Target, a DUF3791 domain-containing protein from Prevotellaceae (possibly one domain of it): MSKQVMDRIEYLVLLVAEFAAHNRVSEAKAYRYLNQYGALALCDKHYNVMHTLSVEENIQTLREYCQRRGGNL

Starting nanobody, numbered sequentially along the chain rather than by an antibody scheme: EVQLAESGGGLVEPGGSLRLSCAASGRDISDYDVGWGRQAPGKQRELVATITISGDPFYVDSVKGRFTISRDNAKNTVYLQMNSLKPEDTAVYYCNAASSSYYRRRGSSWGQGTQVTVSS

Modelled complex:
Amino acid sequence: MSKQVMDRIEYLVLLVAEFAAHNRVSEAKAYRYLNQYGALALCDKHYNVMHTLSVEENIQTLREYCQRRGGNL
Amino acid sequence: EVQLAESGGGLVEPGGSLRLSCAASGRDISDYDVGWGRQAPGKQRELVATITISGDPFYVDSVKGRFTISRDNAKNTVYLQMNSLKPEDTAVYYCNAASSSYYRRRGSSWGQGTQVTVSS
Repeated sequence: MSKQVMDRIEYLVLLVAEFAAHNRVSEAKAYRYLNQYGALALCDKHYNVMHTLSVEENIQTLREYCQRRGGNL
Repeated sequence: EVQLAESGGGLVEPGGSLRLSCAASGRDISDYDVGWGRQAPGKQRELVATITISGDPFYVDSVKGRFTISRDNAKNTVYLQMNSLKPEDTAVYYCNAASSSYYRRRGSSWGQGTQVTVSS
């Protein structure tokens, strides 16, 4: 597994964990929620820019993205 | 290292338009995904729009339909066309060029920012 693939996986793992913490839910619930609303696909497609942003910038972007698509977190 | 210079900011009335430029030097912008972020006084920086190397855009919902991100690789520049500007768009706008981490030393870079002020 290349270094780049590992960095991408580490970013997504961190992001799920931070989203869970910010919304006071389990990481499993955060993963399913973000996946359900396409937020993980968004982070994957635009990884290059998104991983350079702060955790707070990412979480705000993901929360708004999901809420506009019917999410309640 | 890629170096970025934002320009095109200014003072405009609500409903007005501005076009921001993110001019790259040192490297070809064609090798980078590019994002625009903005930071208003007392607030954290927020993502506004991104464009991939292949030209696929993403917009946060607060600007979708009003802002358009585009790239002109021949001019080594990425643009943000901002229409129907609102007072809440007032911020310093920064561009960011980012690549994959295949070559670990090719990180991201932010410019110095350009002020956009929307007020009557």

The site was largely helical and centred on target residues Lys45 to Leu53. From the binder's CDR1, Asp33 hydrogen-bonded to target Asn48. In CDR2, Thr50 hydrogen-bonded to target His46, and Phe58 lay against target Leu42, His46, Thr61 and Tyr65. CDR3 reached target Gln4, Asn48, Val49 and Thr52, while framework residues Leu47 and Trp110 covered target Leu53.

All structures and binding effects described here were computed, and none was measured. Each round mutated the best design so far, called the parent.

## Round 1: S101T

Binder Ser101, in CDR3, had no stable contact with the target. Predicted binding was essentially unchanged with threonine, and the parent was kept. Thr101 found no partner either, so its extra methyl group probably had little to act on. Elsewhere, the salt bridge from binder Asp56 to target Lys45 was lost at no evident cost.

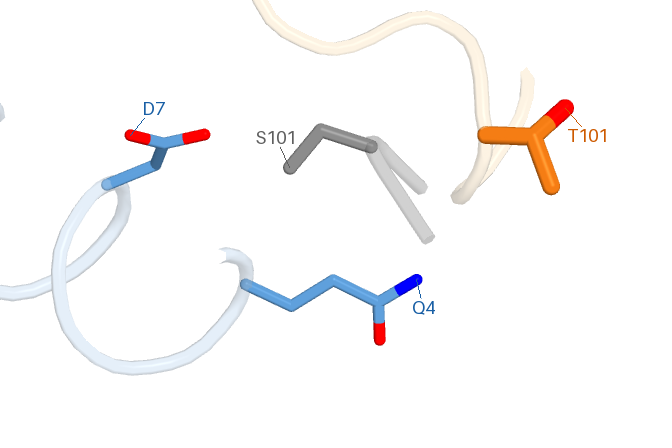
S101T near target Gln4 and Asp7, with the old side chain in gray, the new one in orange and target residues in blue. Here and below, any dashes link polar atoms that lie close in one sampled model; only those that persist from model to model count as bonds in the text.

## Round 2: Y103P

Tyr103, also in CDR3, made no lasting contact with the target. Proline strengthened predicted binding, and this variant became the parent. Pro103 only grazed target His51, but neighbouring binder Arg104 now rested against that histidine. Proline restricts the backbone, so it may have favored a loop shape that presented its neighbours better.

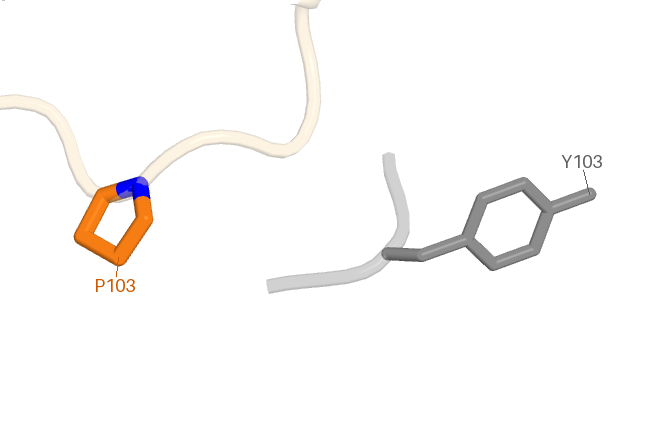
Y103P, with the old binder superimposed on the new pose.

## Round 3: G35L+R104N

Gly35 in CDR1 lightly touched target Val49. Arg104 in CDR3 formed a salt bridge with target Glu10 and lay against His51. Together the mutations left predicted binding about level, and neither was kept. Leu35 packed against target Val49 and Leu53, and Asn104 against target Thr52. The salt bridge disappeared, as did hydrogen bonds from binder Asn96 to target Thr52 and from the binder Ser100 backbone to target Asn48. New hydrophobic packing may have offset these polar losses.

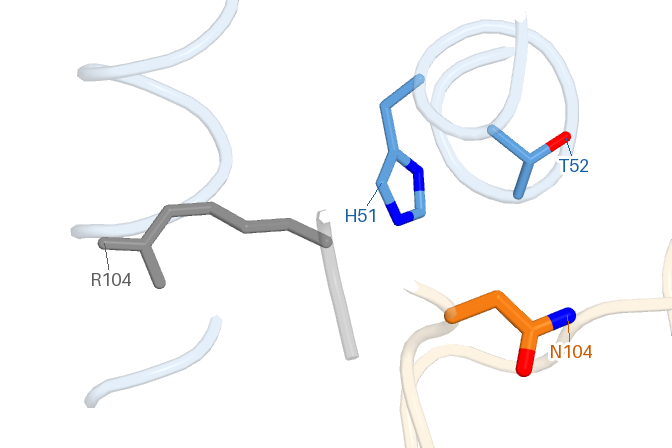
R104N beside target His51 and Thr52, with the old binder superimposed on the new pose.

## Round 4: R105P

Arg105 in CDR3 had no steady partner on the target. Proline made no appreciable difference to predicted binding, so the parent stood. Pro105 was likewise unengaged. Binder Ser100 lost its backbone hydrogen bond to target Asn48, and binder Arg104 came off target His51, but these shifts were apparently tolerated.

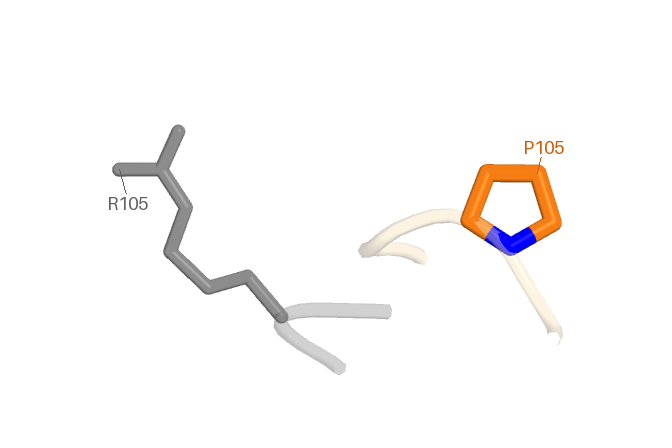
R105P, with the old binder overlaid on the new pose.

## Round 5: D56R+N96T

Asp56 in CDR2 lay against target Lys45, and Asn96 in CDR3 hydrogen-bonded to target Thr52. Predicted binding was weaker for the double mutant, which was dropped. It could not be placed reliably on the target. Arginine would put a positive charge beside Lys45, and the shorter threonine might miss the hydrogen bond, but the two effects were not separated.

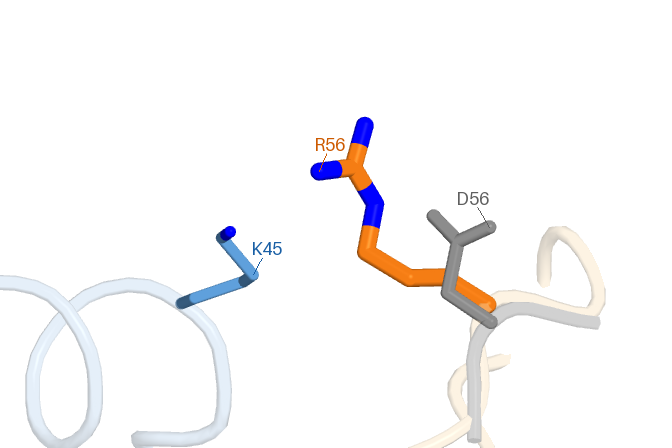
D56R beside target Lys45.

## Round 6: T50R

Thr50 in CDR2 hydrogen-bonded to target His46 and packed against Val49. With arginine, predicted binding was far weaker, and the parent was retained. No dependable pose emerged. A small hydroxyl-bearing residue seemed to suit this close approach to the target helix, where a long, charged side chain probably lacked room.

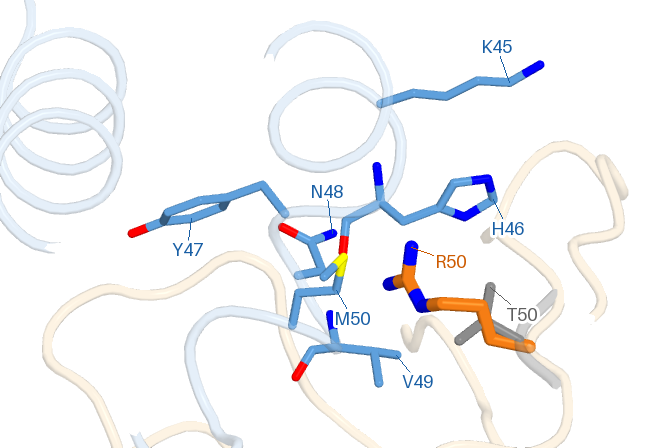
T50R against target Lys45 through Met50, with the variant laid onto the parent's pose.

## Round 7: F58N

Phe58 in CDR2 contacted target Leu42, His46, Thr61 and Tyr65. Asparagine sharply weakened predicted binding and was rejected. The variant's position on the target was uncertain. A small polar amide probably could not replace the broad nonpolar face that the phenyl ring offered to this patch.

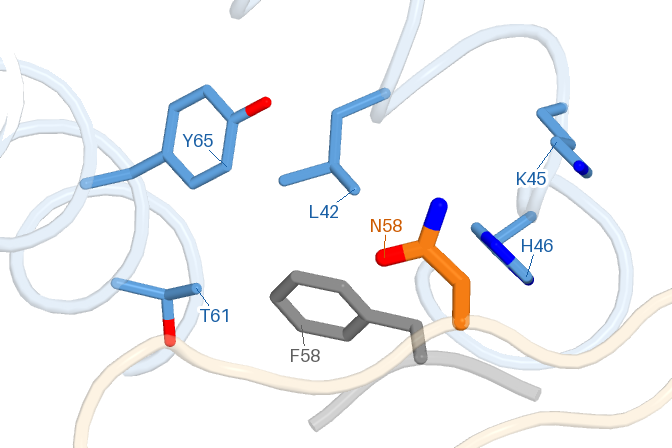
F58N among target Leu42, Lys45, His46, Thr61 and Tyr65.

## Round 8: S99L

Ser99 in CDR3 made only glancing contact with target Asn48 and His51. The leucine variant was predicted to bind more weakly and was set aside. Leu99 made a backbone hydrogen bond to target Asn48, and binder Ser101 gained one to target Gln4, but binder Arg104 no longer lay on target His51. The larger side chain gained no packing of its own and may have displaced the loop.

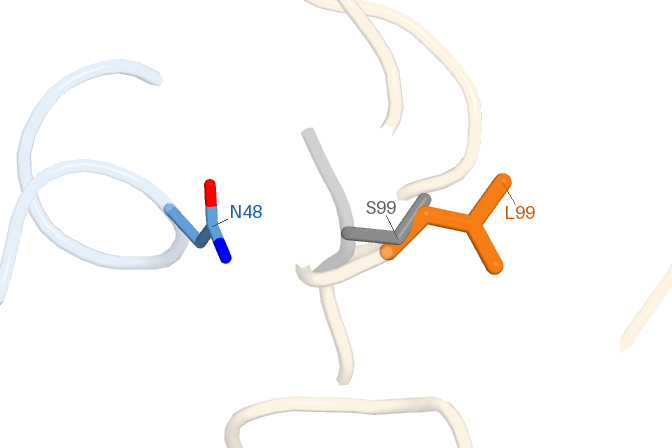
S99L beside target Asn48.

## Round 9: T52W

The binder's own Thr52, in CDR2, brushed target Lys45 and His46. Predicted binding became much weaker with tryptophan, and the parent stayed. The complex could not be modelled with confidence. The light contact evidently did not signal a cavity to fill, and the bulky indole may have pushed CDR2 away from the helix.

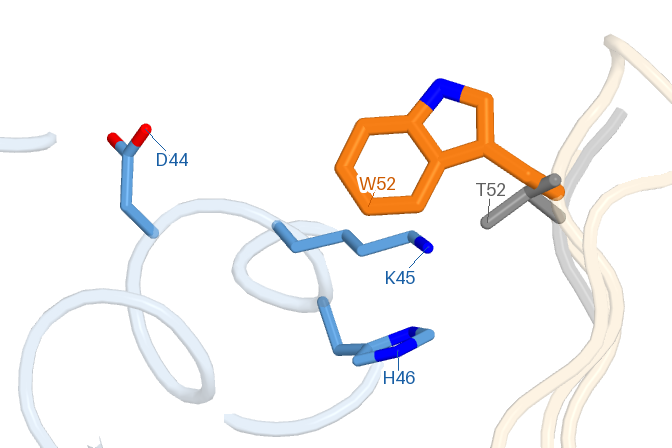
T52W near target Asp44, Lys45 and His46.

## Round 10: P103L

Binder Pro103, carried since round 2, just reached target His51. Replacing it with leucine weakened predicted binding, so proline remained. Leu103 had no stable contact, and binder Arg104 lost its packing against target His51. Both tyrosine and leucine thus fared worse than proline, supporting a role for backbone shape at this position.

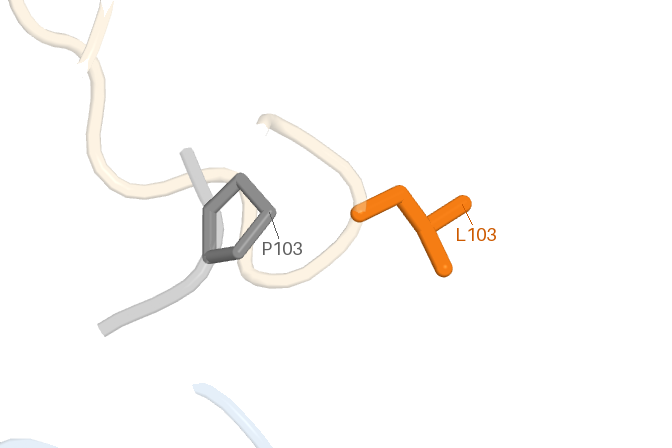
P103L, with the old binder superimposed on the new pose.

## Round 11: N96Y

Binder Asn96, which hydrogen-bonded to target Thr52, was this time mutated alone. The result was weaker predicted binding, and tyrosine was not adopted. Tyr96 packed against target Val49 and Leu53 but lacked the hydrogen bond. Added nonpolar contact apparently did not make up for a compact, well-placed amide.

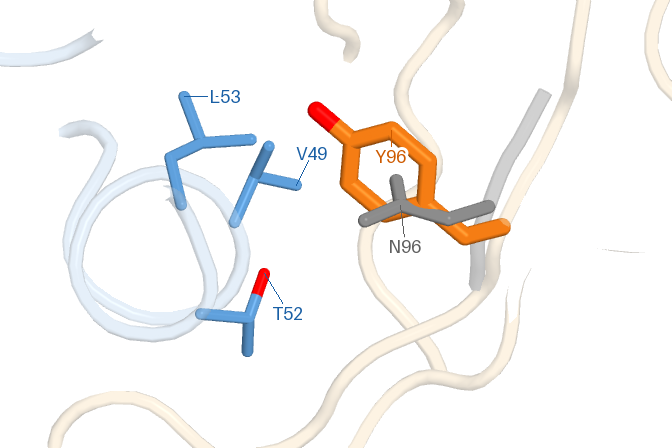
N96Y with target Val49, Thr52 and Leu53.

## Round 12: D33T

Asp33 in CDR1 both hydrogen-bonded to target Asn48 and rested against it. Threonine gave far weaker predicted binding and was discarded. No reliable pose was obtained. Although threonine can form hydrogen bonds, its branched, neutral side chain probably could not reproduce the way the carboxylate met the Asn48 amide.

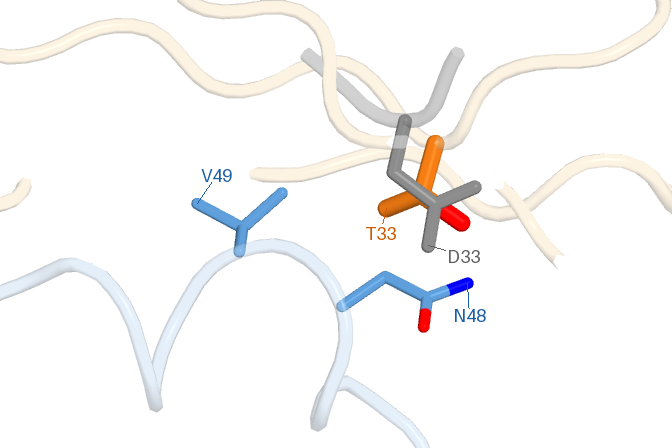
D33T beside target Asn48 and Val49.

## Round 13: P57T+R104Y

Pro57 in CDR2 grazed target His46, while binder Arg104 paired with target Glu10 and lay on His51. Predicted binding stayed about the same, and the pair was not carried forward. Thr57 kept the marginal contact. Tyr104 exchanged the salt bridge for packing against target Asp7, Glu10, Tyr11 and Leu14. This round alone could not distinguish two neutral mutations from two that cancelled.

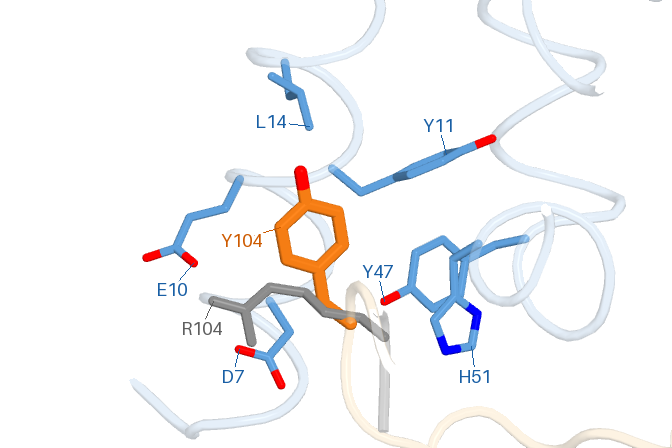
R104Y among target Asp7, Glu10, Tyr11, Leu14, Tyr47 and His51.

## Round 14: P57T

Binder Pro57, at the edge of target His46, was replaced with Arg104 left intact. Predicted binding was stronger, giving a new parent. Thr57 still scarcely touched His46, and the gains appeared in CDR3. There, Arg105 packed against target Ser54, and Arg106 formed a backbone-to-backbone hydrogen bond with target Thr52. Local contacts did not explain this distant effect. The comparison with round 13 suggested that R104Y had cancelled the benefit of P57T.

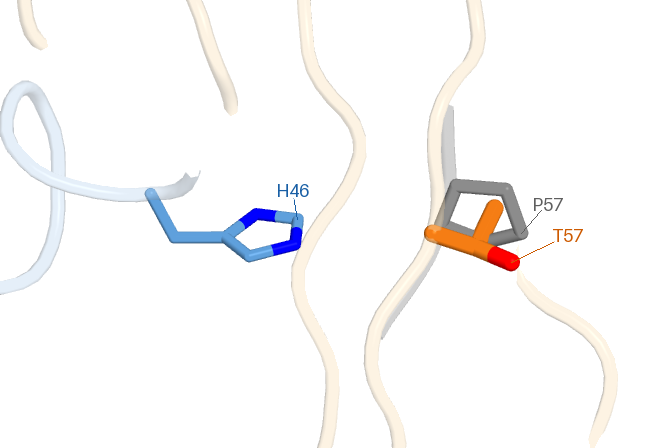
P57T beside target His46.

## Round 15: R105P

In this parent, binder Arg105 shared a backbone hydrogen bond with target His51 and lay against Ser54 and Val55. Proline now weakened predicted binding and was not kept. Pro105 merely skimmed target Thr52, and binder Ser100 and Tyr102 lost backbone hydrogen bonds to target Asn48 and His51, respectively. Gains elsewhere, including a salt bridge from binder Asp61 to target Arg68, did not compensate. The mutation tolerated in round 4 probably became costly because Arg105 had since joined the interface.

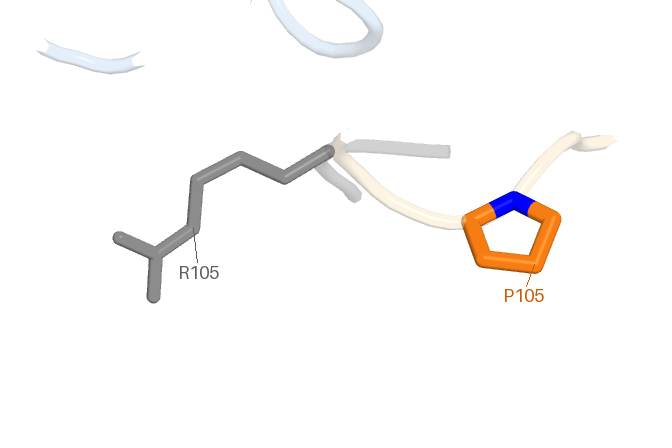
R105P, with the old binder laid onto the new pose.

## Round 16: S99T+Y102S

In CDR3, Ser99 lightly touched target Asn48 and His51, while Tyr102 made a backbone hydrogen bond to target His51 and packed against target Thr52. Predicted binding was far stronger, and both mutations entered the parent. Thr99 kept the same light contacts, and Ser102 kept the hydrogen bond without the packing. Binder Arg105 gained a salt bridge to target Glu18, and binder Ala98 and Arg104 gained packing against target Asn48 and Glu10, respectively. Removing the ring or adding a branched residue may have let the loop settle closer, but neither mutation was tested alone.

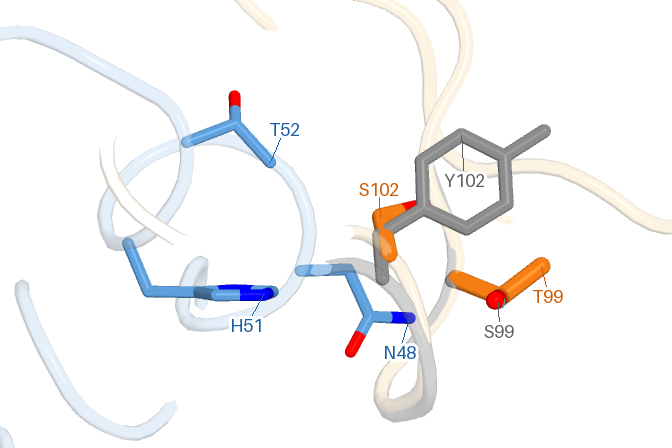
S99T+Y102S with target Asn48, His51 and Thr52.

## Round 17: S101Y

Binder Ser101 by now made faint contact with target Gln4. Tyrosine brought no clear change in predicted binding, and the parent was kept. Tyr101 hydrogen-bonded to Gln4 and packed against it. Contact with a flexible polar side chain near the target's N-terminus may have been worth little.

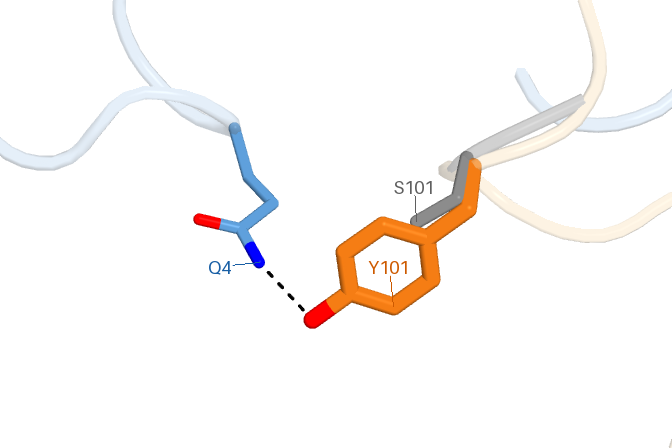
S101Y beside target Gln4.

## Final design and target preferences

The best design came from round 16 and carried P57T+S99T+Y102S+Y103P. Its predicted binding was far stronger than that of the starting nanobody, and its interface was modelled with confidence.

Final sequence: EVQLAESGGGLVEPGGSLRLSCAASGRDISDYDVGWGRQAPGKQRELVATITISGDTFYVDSVKGRFTISRDNAKNTVYLQMNSLKPEDTAVYYCNAATSSSPRRRGSSWGQGTQVTVSS

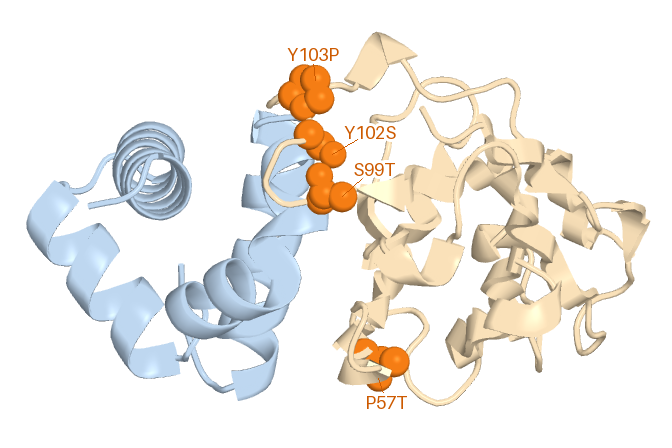
The final complex, with the target in pale blue, the binder in pale orange and side chains that differ from the start as orange spheres.

The predictions favored keeping a closely fitted core. This meant an aromatic ring at binder position 58 for the patch around target Leu42 and Tyr65, aspartate at 33 for target Asn48, and small threonines at 50 and 52 beside target His46. Asparagine at binder position 96 suited target Thr52. Framework Leu47 and Trp110 still covered target Leu53, although they were never varied.

In CDR3, the predictions favored proline at 103 and the small polar pair Thr99 and Ser102, together with Thr57 in CDR2. These residues touched the target only modestly and appeared to help by positioning others. In the resulting pose, binder Arg104 and Arg105 paired with target Glu10 and Glu18, and the loop backbone hydrogen-bonded to target Asn48, His51 and Thr52. Binder position 101 accepted both threonine and tyrosine without benefit.

The predictions disfavored bulky replacements at binder positions 50, 52, 96 and 99, loss of the Phe58 ring or the Asp33 carboxylate, and proline at 105 once that residue was engaged. A positive charge facing target Lys45 was also suspect, although it was tested only alongside another mutation.